The target is thioredoxin from Bacteroidales.

Target sequence: MENLTDIIKGSQLTLVDFYATWCGPCKMMHPVLEQLKKELGDSIRVIKVDIDKNESTAMQMRIQSVPTLMLFQSGEMKWRQSGAMSLADLKATIAKYQ

Starting nanobody, numbered sequentially along the chain: QVQLVESGGALVQPGGSLRLSCAASGFIIAINAERWYRQAPGKEREWVAGIRSSTDATSYEDSVEGRFTISRDDARNTVYLQMNSLKPEDTAVYYCAAFLLPDPRKVQLYWGQGTQVTVSS

The predicted pose of the binder on its target:
């Protein structure tokens, strides 16, 4: 897995999806995130983090549910939410930080 | 309503063994994964071991791999942590946790109250 700490330090707005392969609601987010990336292009970076393969990172980020979405810019967490959400709600949230 | 209760913590000598148990009770639709964590005095809670319900695949933190074994008894709704070759640095409160499906949008981690393990000569 890429070094999350280095990735989130960039100035590009980065959405991180913490997920697990056994998580039904996480699977629902896959097409939502694909469509989001298609619509926003280079204005957003989308990173997925498997909490079973990154257990120390998930603990450091205090992940207590999946999916958990986090939005970063320049090393700073701007927003987080647990639970699946619609494309429309996700876009509205991201617009606040663009 | 869901409760996780750990047991089996004790005072043991270095090199000794303990088996911790974590029993789940209450209304449980599905358990997706179970994990053990520990917290030493003055330190942050850290992940120790995990087991995935669908595959029984296990994983361990580096300092315990080869010494600790996580397992599950589905009939008793109980997860175990067999701890061998215990060292003073294993002294901590041990917590079990489980990922359960409380609503259709997320899978949530639930925690037990902890059981004390002390490794001392």

All structures and binding outcomes described here are computed predictions, not measurements.

The first design makes two replacements in the starting nanobody, R35I in CDR1 and K106Y in CDR3. R35 forms a salt bridge with target D52, hydrogen-bonds to the I51 backbone and rests against E55, while K106 lies along target S65, S82 and G83. This variant is predicted to bind more weakly, and it has no reliable placement on the target. Losing a positive charge beside acidic residues is a plausible cause, though either replacement could be responsible. The starting sequence remains the template, the best design so far and the basis for the next.

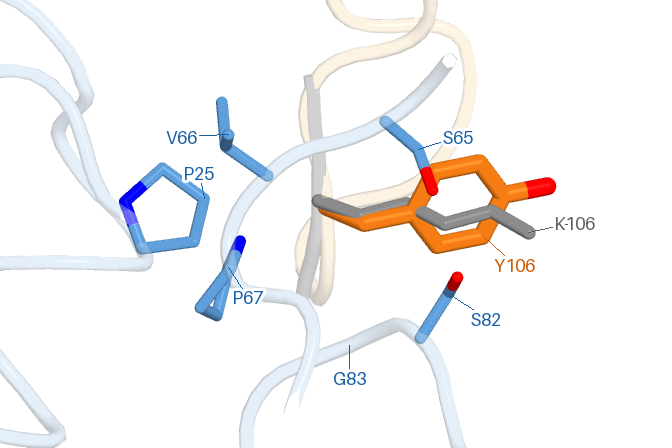
K106Y is shown near target S65, S82 and G83, with the old side chain in gray, the new one in orange and target residues in blue. Here and below, any dashes link polar atoms that lie close in one sampled model; only those that persist from model to model count as bonds in the text.

The next design pairs N32R in CDR1 with R52I in CDR2. Both original residues touch target W22, and binder R52 also forms a salt bridge with target D52. In predicted binding, the variant outperforms the template. Both new side chains lie against W22. Binder R35 gains a salt bridge to target E55 but loses its hydrogen bond to I51, and binder S59 loses its bond to E55. Isoleucine may suit the hydrophobic tryptophan ring, and arginine can stack on it, but their contributions cannot be separated. Both are carried forward.

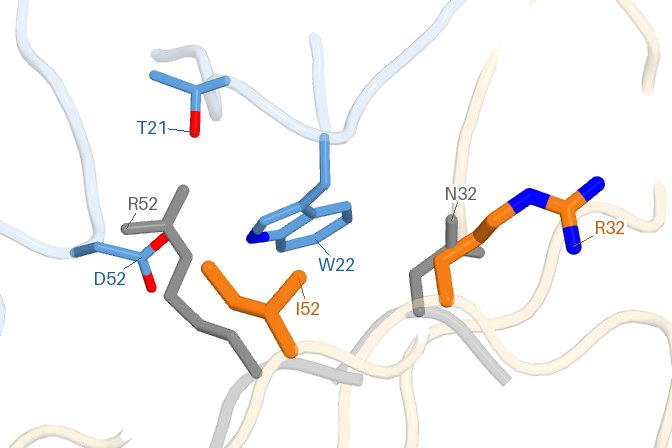
R52I and N32R are shown with target T21, W22 and D52.

K106P and V107P put two prolines into CDR3. In the template, K106 touches target S82 and G83, while V107 contacts target W22 and C23 and shares a backbone hydrogen bond with V66. The computed result is a large loss relative to the template. No dependable bound arrangement emerges. Proline lacks an amide hydrogen and restricts the main chain, so the pair probably disturbs the loop's backbone pairing with the target.

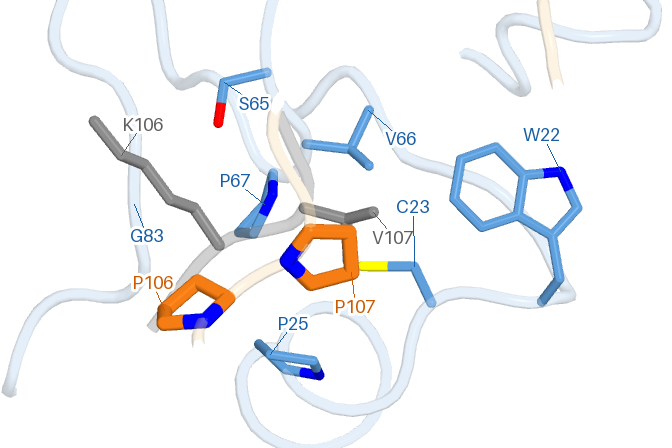
K106P and V107P are shown with target W22, C23, V66 and G83.

F99V shrinks a CDR3 residue whose ring sits against target W22 and I51. This replacement is expected to leave the nanobody far less able to bind. Valine still reaches W22 but no longer I51, and the surroundings shift. Binder R32 and A33 leave W22, R35 trades its salt bridge with target E55 for contact with W22, and binder Y37 and E44 find hydrogen bonds to target D52 and the E55 backbone, respectively. The phenyl ring seems to fill a space that keeps its neighbors seated, so the template keeps F99.

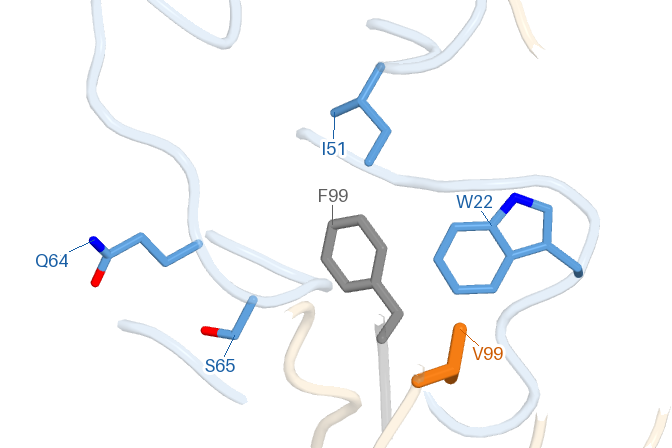
F99V is shown with target W22, I51, Q64 and S65.

Another design combines R32K, at a CDR1 contact with target W22, and V107L, at the CDR3 position that meets target W22, C23 and the V66 backbone. The predicted verdict is neutral. Both new residues preserve those interactions, L107 adds packing against V66, and binder F99 now touches target S65 and V66. Extra contact evidently need not improve a design, although opposing effects could be cancelling here. Neither replacement is kept.

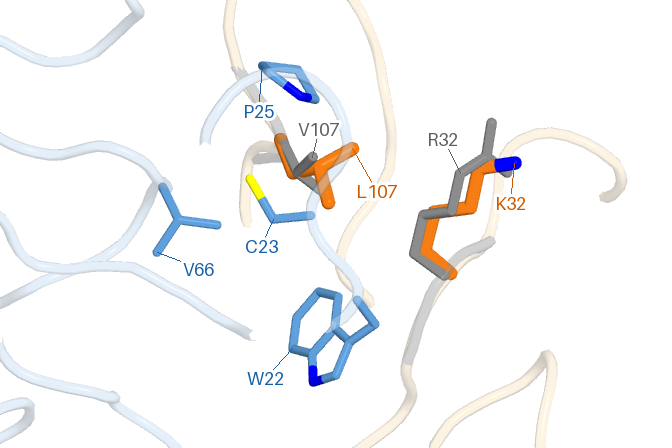
V107L and R32K are shown with target W22, C23, P25 and V66.

V107P is now tried alone, replacing the valine that touches target W22 and C23 and pairs with the V66 backbone. Predicted affinity goes down sharply. The nanobody has no well-defined position on the target, and this one proline is enough for a large loss. The likely reason is that position 107 needs a free amide hydrogen and a suitable backbone shape to pair with V66.

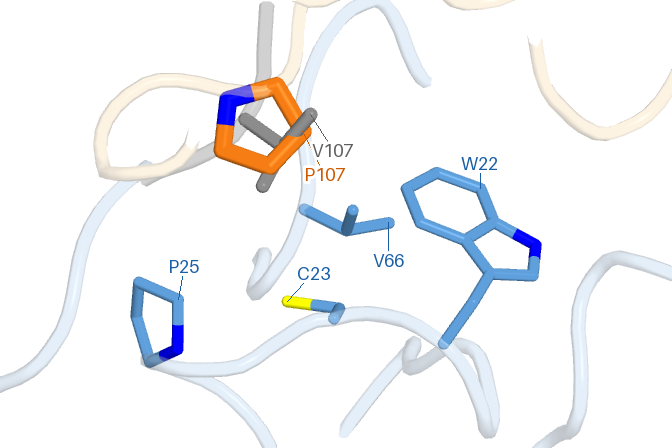
V107P is shown with target W22, C23, P25 and V66.

R35Y and V107Y bring tyrosines into CDR1 and CDR3. The template's R35 forms salt bridges with target D52 and E55, and V107 sits by target W22, C23 and V66. Against the template, this variant is predicted to bind much more weakly. Its contacts are too uncertain to read. Tyrosine cannot supply the charge of R35 and may be too bulky at 107, but the design does not tell these explanations apart.

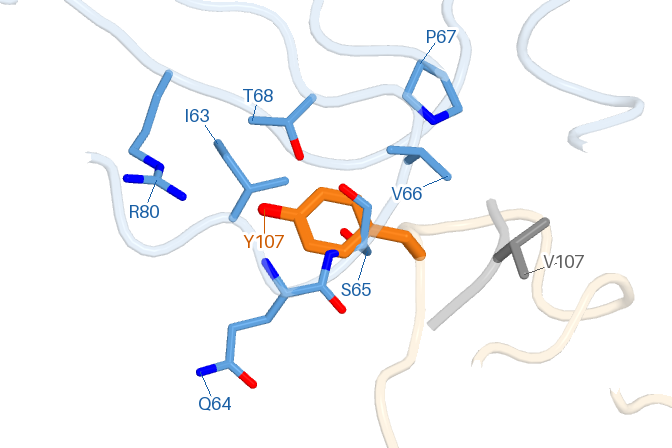
V107Y is overlaid on the template's bound position, near target Q64, S65, V66 and P67.

Q108R changes a CDR3 glutamine that hydrogen-bonds to the backbone of target Q64. The variant underperforms the template in modelled binding. Arginine leans against target S65, and the hydrogen bond is gone. Glutamine's shorter, neutral side chain probably has the reach and geometry for that bond, and it stays in the template.

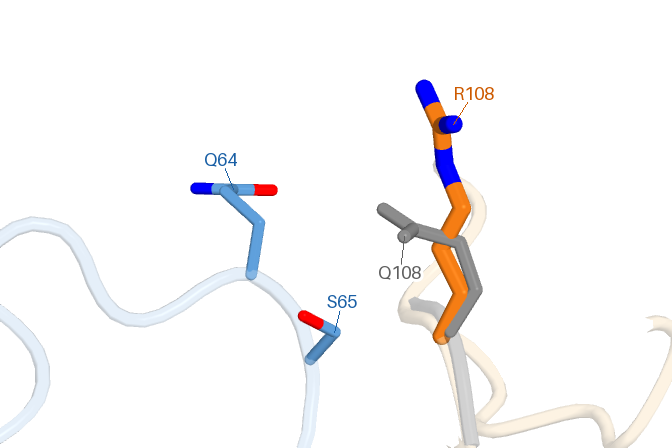
Q108R is shown with target Q64 and S65.

The following design joins Q108R to K106P, altering both the glutamine bonded to target Q64 and the lysine lying on target S82 and G83. The prediction is a large loss relative to the template. P106 touches target S65, S82 and G83, and R108 again meets S65. Elsewhere, binder R105 loses its backbone hydrogen bond to target A84, L101 leaves target P25, and I52 leaves target W22. Since Q108R alone costs less, the proline appears to add damage, perhaps by bending the loop so that its neighbors pull away.

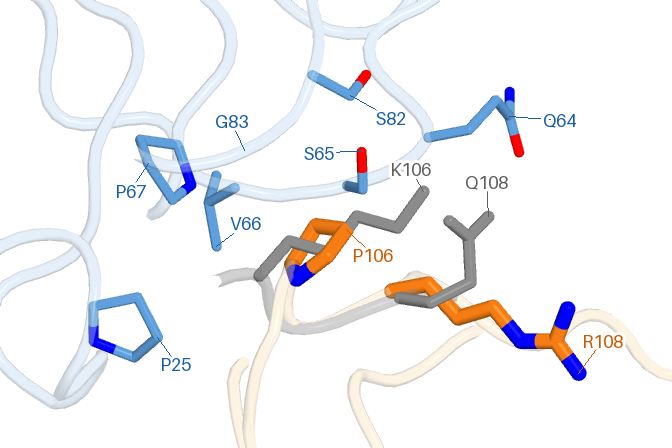
K106P and Q108R are shown with target Q64, S65, S82 and G83.

R35H is a single replacement of the CDR1 arginine that forms salt bridges with target D52 and E55. It is expected to leave the nanobody far less able to bind, and no trustworthy complex results. Histidine is shorter than arginine and mostly uncharged at neutral pH, so it probably cannot engage this acidic patch. The same missing charge could have contributed to the losses in the designs carrying isoleucine or tyrosine here. R35 stays.

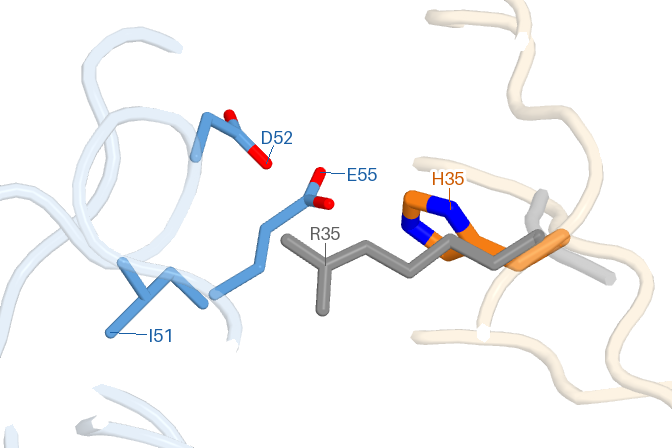
R35H is shown with target I51, D52 and E55.

R105Y and K106N replace adjacent basic residues in CDR3. R105 rests on target A84 and pairs with its backbone, while K106 covers target S82 and G83. The computed verdict against the template is a loss. Y105 only grazes target P25, and N106 retains just G83. Binder Q108 loses its bond to target Q64, and R35 exchanges its salt bridge with target E55 for a bond to the I51 backbone. A looser fit along CDR3 probably explains the loss, though neither replacement can be singled out.

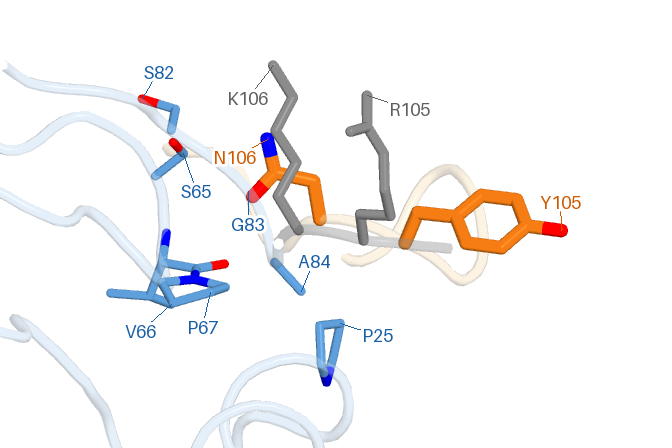
R105Y and K106N are shown with target P25, S82, G83 and A84.

K106W and Q108N enlarge one CDR3 side chain and shorten another. The template's lysine lies against target S82 and G83, and its glutamine bonds to the backbone of target Q64. Predicted affinity goes down steeply, and the variant cannot be placed on the target with any certainty. Tryptophan may crowd the surface that the flexible lysine follows, and asparagine may fall short of Q64. Either effect, or both, could be at work.

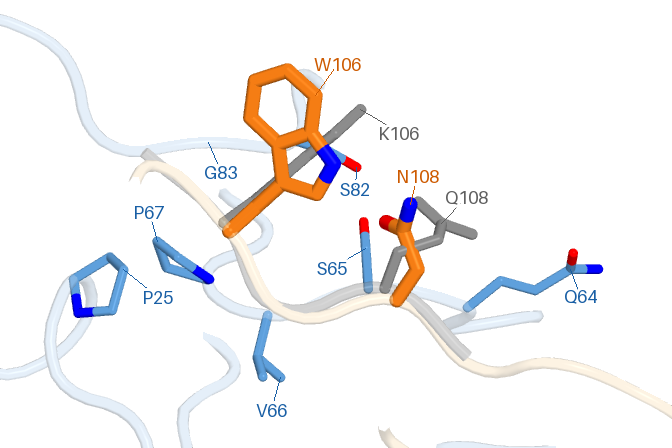
K106W and Q108N are shown with target Q64, S65, S82 and G83.

A33V in CDR1 and F99I in CDR3 change two residues that touch target W22, with F99 also reaching target I51. Compared with the template, this design is predicted to bind far more weakly. Its bound arrangement is unreliable, so there are no new contacts to interpret. As with F99V, a branched aliphatic side chain may be a poor substitute for the flat ring. Valine at 33 could also crowd W22, but its share of the loss is unknown.

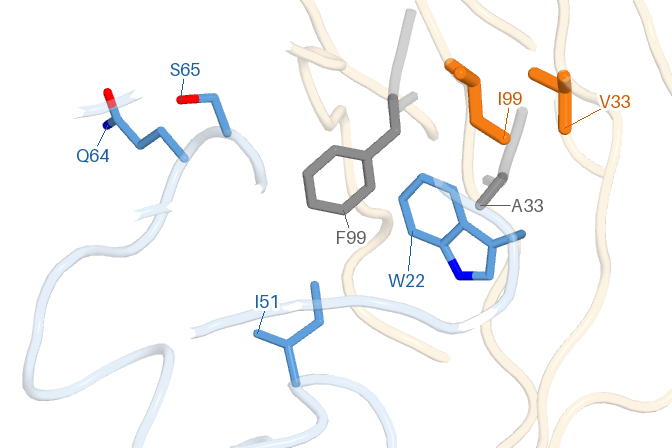
F99I and A33V are shown with target W22, I51, Q64 and S65.

V107P and Q108P replace neighboring CDR3 residues. V107 touches target W22 and C23 and pairs with V66, while Q108 bonds to the backbone of target Q64. In modelled binding, the variant underperforms the template by a wide margin, and it settles into no clear position. Proline at 108 has no side-chain amide to offer Q64. However, V107P alone already gives a large loss, so disrupted pairing with V66 may be explanation enough.

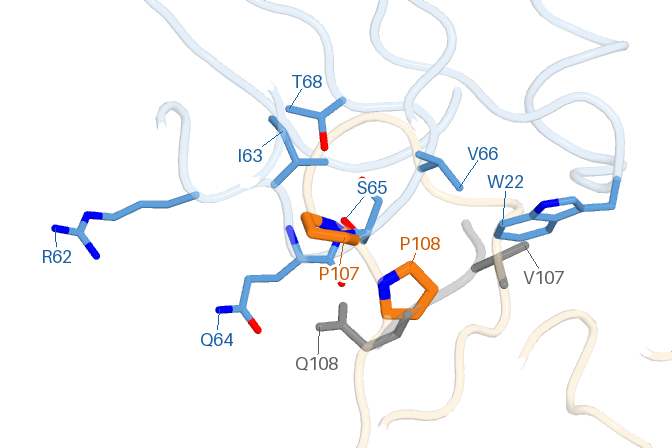
V107P and Q108P are overlaid on the template's bound position, near target W22, Q64, S65 and V66.

I28T and I29S exchange two CDR1 isoleucines for smaller, polar residues. Neither isoleucine makes lasting contact with the target. The predicted result is a gain over the template. The new residues also stay clear of the target, and the only contact change is that binder R105 stops packing against target A84, so the contacts do not explain the gain. Polar side chains might suit the loop's conformation or its exposure to water. Both replacements enter the template.

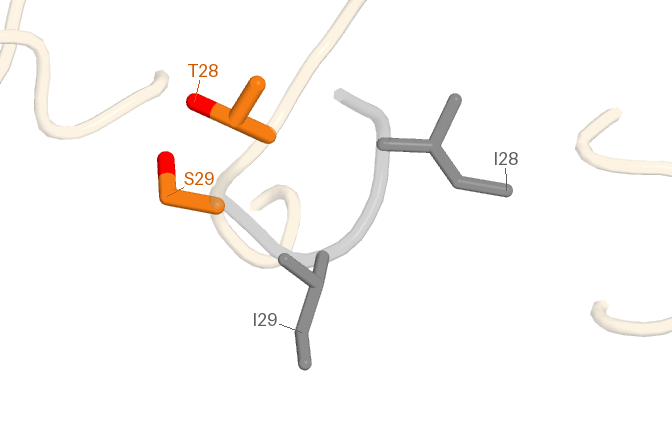
I28T and I29S are shown with the earlier nanobody overlaid on the new bound position, with no target residue close enough to be drawn.

V107A trims the CDR3 valine that touches target W22 and C23 and pairs with the V66 backbone. This replacement is expected to leave the nanobody better able to bind than the template. Alanine gives up C23 but keeps both the W22 contact and the backbone bond, and binder S59 regains its hydrogen bond to target E55. Position 107 seems to matter mainly through its backbone, and a small side chain may let the loop settle more easily. Size is unlikely to be the whole explanation, since leucine is tolerated alongside R32K. V107A is kept.

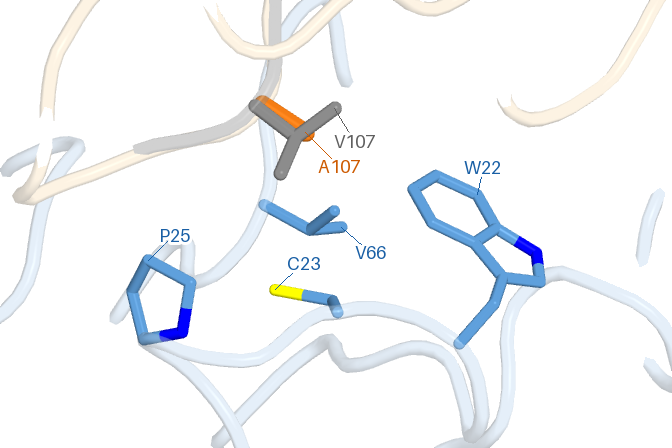
V107A is shown with target W22, C23, P25 and V66.

This last design is the best overall. It carries I28T, I29S, N32R, R52I and V107A, and is predicted to bind far better than the starting nanobody.

Final sequence: QVQLVESGGALVQPGGSLRLSCAASGFTSAIRAERWYRQAPGKEREWVAGIISSTDATSYEDSVEGRFTISRDDARNTVYLQMNSLKPEDTAVYYCAAFLLPDPRKAQLYWGQGTQVTVSS

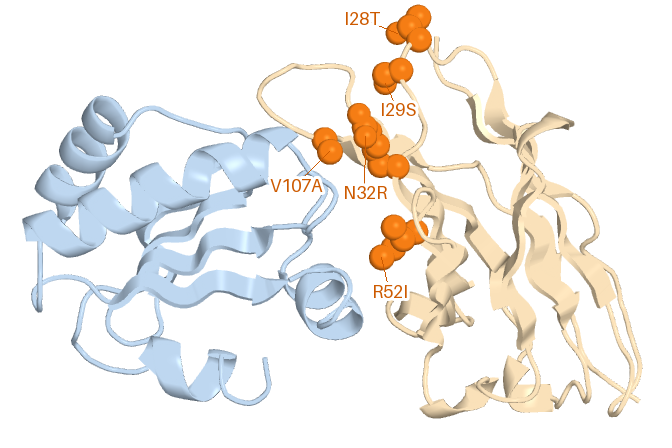
The whole final complex is shown with the target in pale blue, the nanobody in pale orange and the side chains that differ from the start as orange spheres.

The predictions favor a binder that surrounds target W22 and brings a positive charge to the acidic patch at target D52 and E55. Phenylalanine at binder position 99 and arginine at 35 have the clearest support, since a single replacement at either gives a large loss. Binder R32, A33 and I52 add to the packing around W22, although they are examined only in paired replacements. In the framework, Y37 and R45 rest on target M59 and W47 on target E55, but these positions are never varied.

Along CDR3, the predictions favor a backbone free to pair with the target, binder R105 with target A84, A107 with V66 and L109 with Q64. Alanine is the preferred residue at 107, glutamine at 108 supplies a further bond to the Q64 backbone, and a flexible lysine at 106 follows target S82 and G83. Away from the contact surface, small polar residues at 28 and 29 are favored as a pair. The changes to avoid are proline at 106 or 107, loss of the long, charged side chain at 35 and loss of the ring at 99. Large aromatic residues at 106 or 107 also deserve caution, though the evidence against them comes only from designs with a second replacement.